# A minibinder against a nicotinate-nucleotide adenylyltransferase

An arginine stands on the β-sheet of this target, a Bacteroidota nicotinate-nucleotide adenylyltransferase, beside a patch of glycines and hydrophobic side chains. Our 66-residue minibinder begins with its helix and tail across that patch and its first strand paired with the sheet's edge. All structures and binding outcomes here are predictions, with no experiment behind them.

Target: MKNVMLGLCLLGLTSLAFAQTTPQNGNDSDVEEVQLTGVTISPLNLSYLNKVQDPHTPEEVVQLENTAARYDIKRSDVFDGSFEAYEVIFEQTDGGIVATYDREGKITSSLERFKNVALPVHIREMVYLKHPGWTITKDAYIVSYYEDLEEVQKIYKLQLKKGKQKKTLKCDSEGNML

Starting binder: DLRITARRIKALVIEEDDDDGKVIYIEYDNEVEYFYSDDPDEIFAALLAFHDGDPGFFDWDDFDDD

The arginine is the target's R113, and the paired edge runs from its A85 to E91. Every replacement is made in the binder, on the running best.

## 1. V23D

V23, in the binder's second strand, has no lasting contact with the target. In this model, V23D appears to leave the binder worse at binding, and the mutant cannot be placed with confidence. Interface contacts don't explain this, but aspartate is a poor strand former and may unsettle the binder's own sheet.

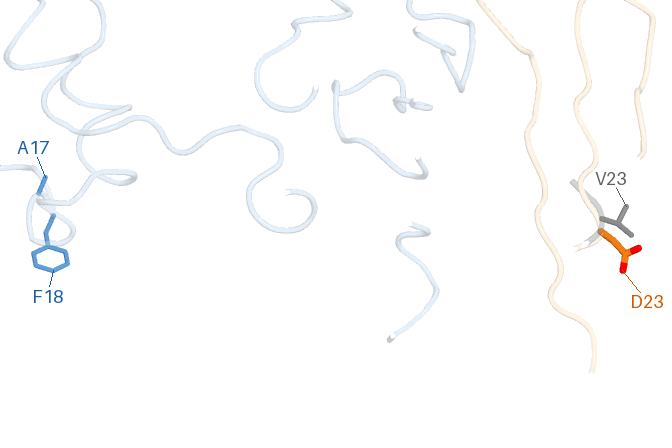
V23D near target A17 and F18, with the old side chain gray, the new one orange and target residues blue. Only one of the repeated predictions is pictured each time, with dashes for its possible hydrogen bonds; the text goes by what most predictions agree on, which may be fewer bonds.

## 2. L12E+F44K

L12, in the first strand, rests on target T100. F44, in the helix, covers target G96, I97, V98, L111, E112 and R113. With L12E+F44K, predicted binding falls sharply, and no reliable pose emerges. Putting lysine on a largely nonpolar patch beside an arginine is the likely problem, though L12E could contribute.

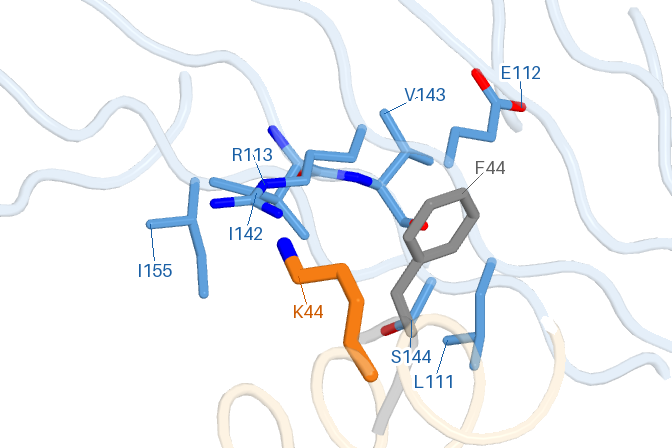
F44K, laid onto the earlier pose, with target L111, E112, R113 and I142.

## 3. F58W

F58, in the tail, lies against target G95, G96 and R113. Set against the running best, F58W is predicted to bind more strongly and is carried forward. W58 stays on both glycines, packs against and hydrogen-bonds to target E91, and makes a backbone hydrogen bond to R113. Glycines leave room for a broad ring, and the indole adds a donor that phenylalanine lacks, which probably accounts for the gain.

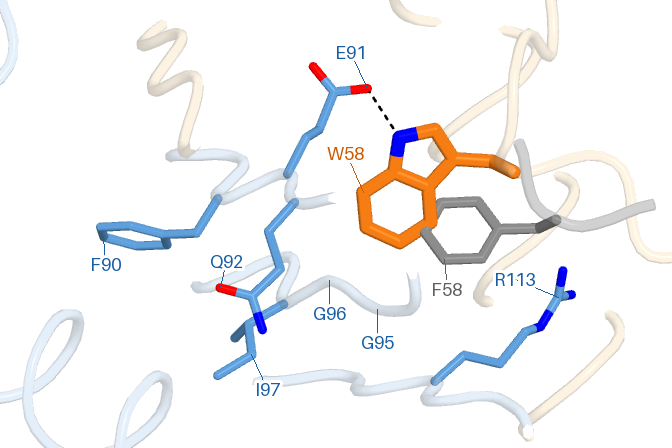
F58W with target E91, G95, G96 and R113.

## 4. R3M+Y34I

R3, in the first strand, meets target E91 through backbone pairing, packing and a salt bridge. Y34, in the third strand, has no persistent target contact. According to the prediction, R3M+Y34I binds far worse than the running best. M3 keeps only the backbone pairing, and I34 stays off the target. Either the lost side-chain contacts or a disturbed binder fold could be responsible.

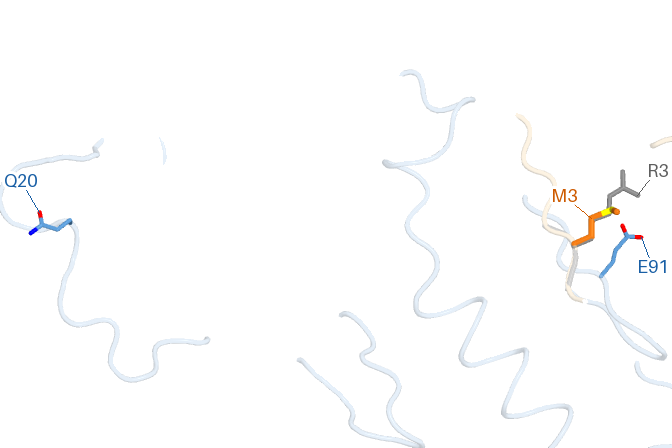
R3M with target Q20 and E91.

## 5. R3E

Here R3, with its salt bridge to target E91, is replaced alone. R3E appears to leave the modelled binder no better or worse at binding. E3 keeps the backbone pairing despite putting like charges together. The salt bridge therefore looks dispensable, which shifts suspicion for the previous mutant toward Y34I without proving it.

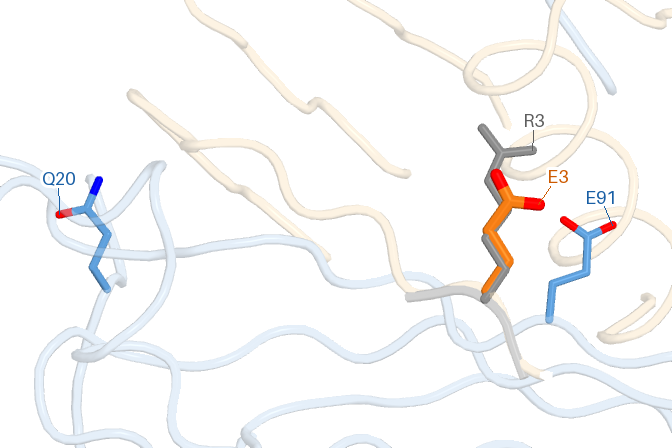
R3E with target Q20 and E91.

## 6. L48M

L48, in the helix, touches target I89. Predicted binding goes up with L48M, and it joins F58W in the running best. M48 retains I89 and also reaches target E91. The longer, more flexible side chain probably fits better between the helix and the edge strand.

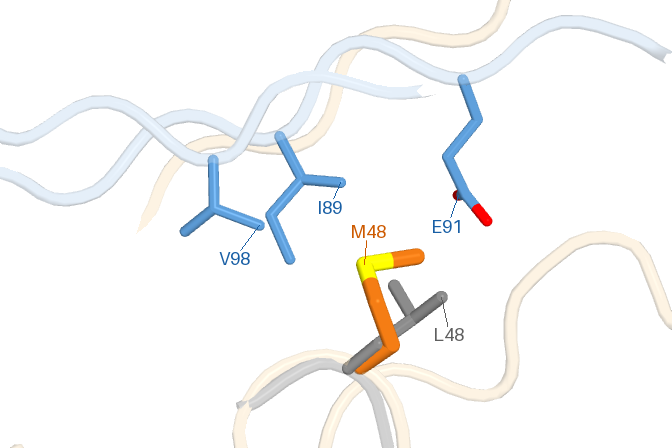
L48M with target I89, E91 and V98.

## 7. D41V

D41, early in the helix, forms salt bridges with target R113 and K157, has a backbone hydrogen bond to R113, and packs against target I142. Compared with the running best, D41V is predicted to be much weaker. V41 keeps only I142. Two neighbouring positive charges lose their shared partner, and nonpolar packing apparently cannot compensate.

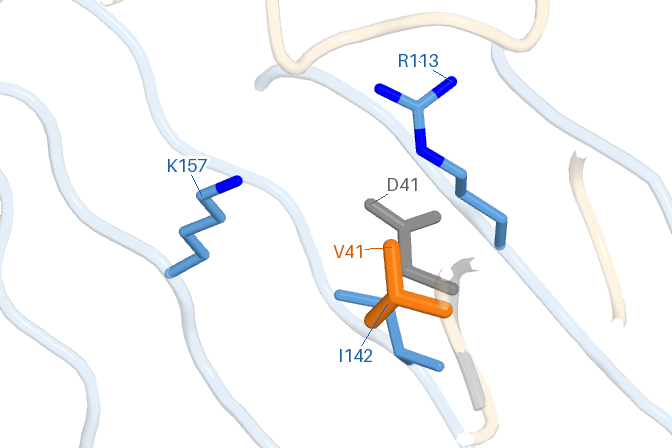
D41V with target R113, I142 and K157.

## 8. R3H

R3 still pairs with target E91 through both backbone and side chain. The prediction has R3H binding no differently from the running best. H3 preserves just the backbone hydrogen bonding, again suggesting that the main chain does the work here.

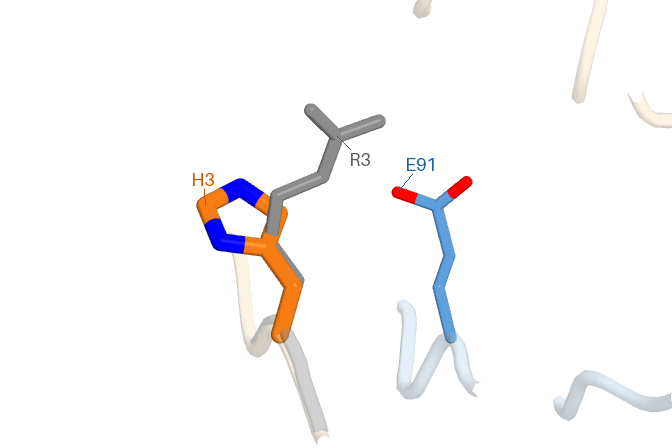
R3H with target E91.

## 9. A45D+F57S

A45, in the helix, only grazes target R113, while F57, in the tail, lies on target T93, D94 and G95. In this model, A45D+F57S leaves the binder far worse at binding. D45 gains a salt bridge to R113, but S57 comes away from the target. Losing the aromatic cover may outweigh the new ion pair, or another acid near binder D41 may itself be unfavorable.

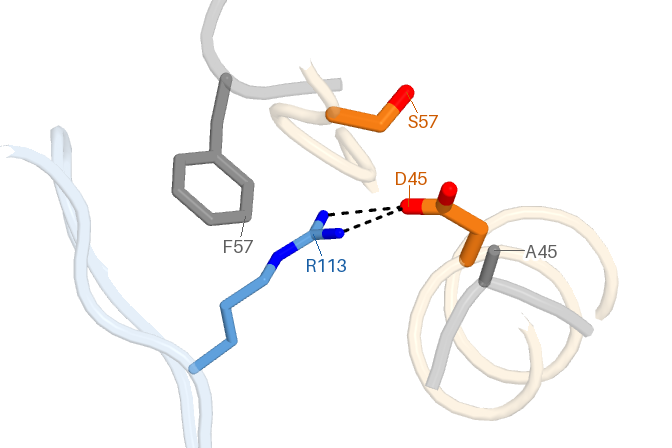
A45D+F57S with target R113, the old binder laid onto the new pose.

## 10. E15R

E15, in the first strand, just brushes target V4. Predicted binding stays put with E15R. R15 finds no stable partner, so the charge reversal probably lies too far from the interface to matter.

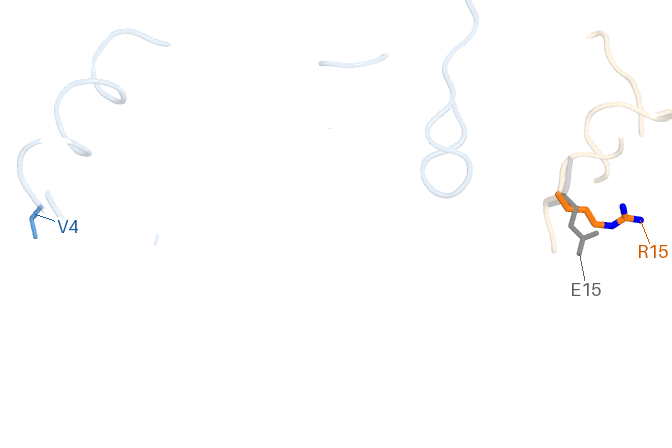
E15R with target V4.

## 11. I4L

I4, in the first strand, sits against target Y71 and F90. I4L and the running best come out equivalent in the prediction. L4 keeps both aromatics and adds target V88, so this nonpolar spot seems to accept either isomer.

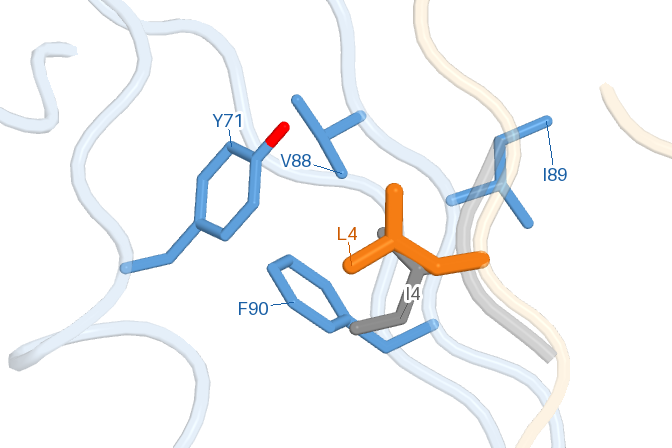
I4L with target Y71, V88 and F90.

## 12. E33V+A45L

E33, in the third strand, makes no regular target contact, and A45 has only its glancing one with target R113. According to the prediction, E33V+A45L binds better than the running best, and both replacements are kept. L45 now packs against R113, plausibly along its aliphatic stem, while V33 remains off the target. Valine's preference for strands could help the fold, so neither replacement can take sole credit.

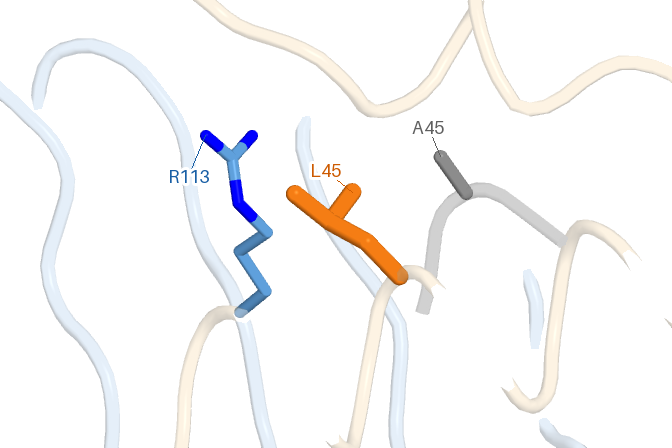
A45L with target R113.

## 13. I4P+R7L

I4 contacts target Y71 and F90. R7, further along the strand, has backbone pairing and a salt bridge with target E87. I4P+R7L appears to leave the modelled binder worse at binding. P4 still touches both aromatics and L7 keeps the pairing, but the E87 salt bridge goes, as do binder R3's backbone and ionic links to target E91. Proline may distort the end of the strand, although R7L could share the cost.

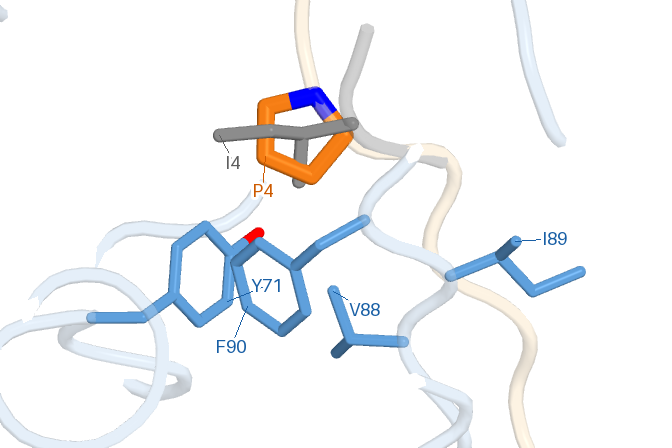
I4P with target Y71, V88 and F90, the old binder laid onto the new pose.

## 14. L2Y+A6I

L2, just before the first strand, touches target F90. A6, within it, skims target Y71, I73, S76, V78, E87 and V88. Predicted binding is about unchanged with L2Y+A6I. Y2 adds target L64 and T67, and I6 packs against Y71, I73, V78 and V88. However, the pose shifts and binder R7 loses its salt bridge to E87, so the added bulk may simply trade one set of contacts for another.

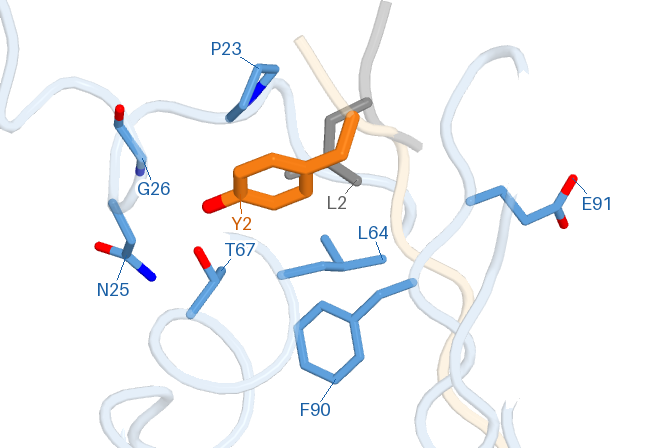
L2Y with target L64, T67 and F90, the old binder laid onto the new pose.

## 15. K22A

K22, in the second strand, lies along target Y146 and L149 and forms a salt bridge with target E151. Against the running best, K22A is predicted to be weaker. A22 is too short to reach any of them. Lysine probably suits this spot because it offers both a nonpolar stem and a charged tip.

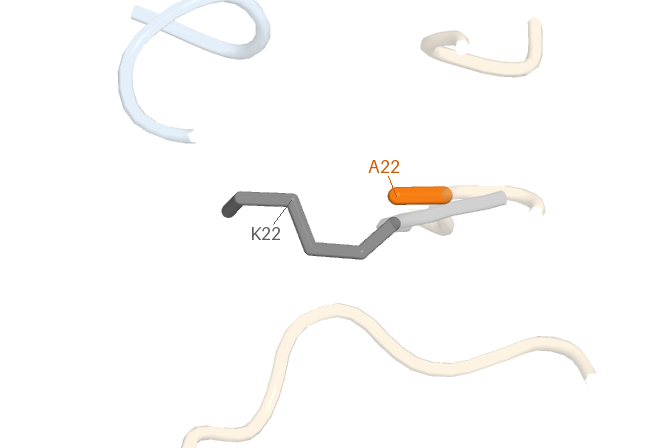
K22A, the old binder laid onto the new pose, with no target residue close enough to draw.

## The resulting design

The best design carries E33V+A45L+L48M+F58W. It is predicted to bind far better than the start, with a confidently modelled interface.

Final binder: DLRITARRIKALVIEEDDDDGKVIYIEYDNEVVYFYSDDPDEIFLALMAFHDGDPGFWDWDDFDDD

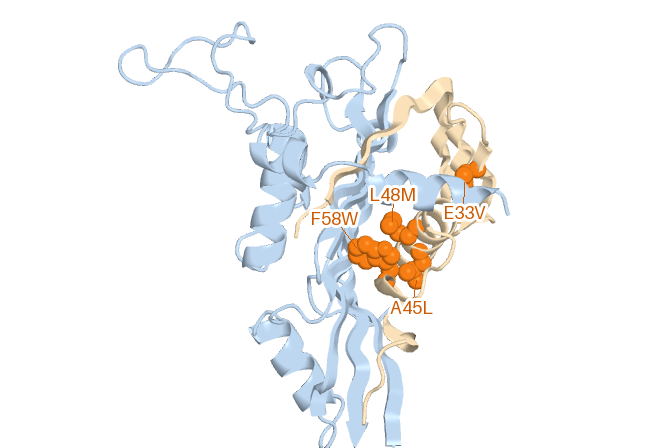
The final complex, with the target pale blue, the binder pale orange and side chains that differ from the start as orange spheres.

## What this target wants

The predictions favor a regular binder strand, from positions 3 to 9, paired with target A85 to E91. Position 3 tolerates either charge, and position 4 takes isoleucine or leucine against target Y71 and F90. Extra bulk at 2 and 6 brings no net predicted gain.

On the sheet's face, they favor an acid at binder 41 between target R113 and K157, methionine at 48 over I89 and E91, and tryptophan at 58 on G95 and G96. Lysine at 22 suits target Y146, L149 and E151. Phenylalanine at 44 and 57, leucine at 45 and valine at 33 are also favored, though that evidence comes only from paired replacements.

The models argue against removing the acid at 41 or shortening 22, and more tentatively against a charge at 44 or proline in the pairing strand. Positions 23 and perhaps 34 also deserve care, since a residue away from the interface may still support the fold that presents it.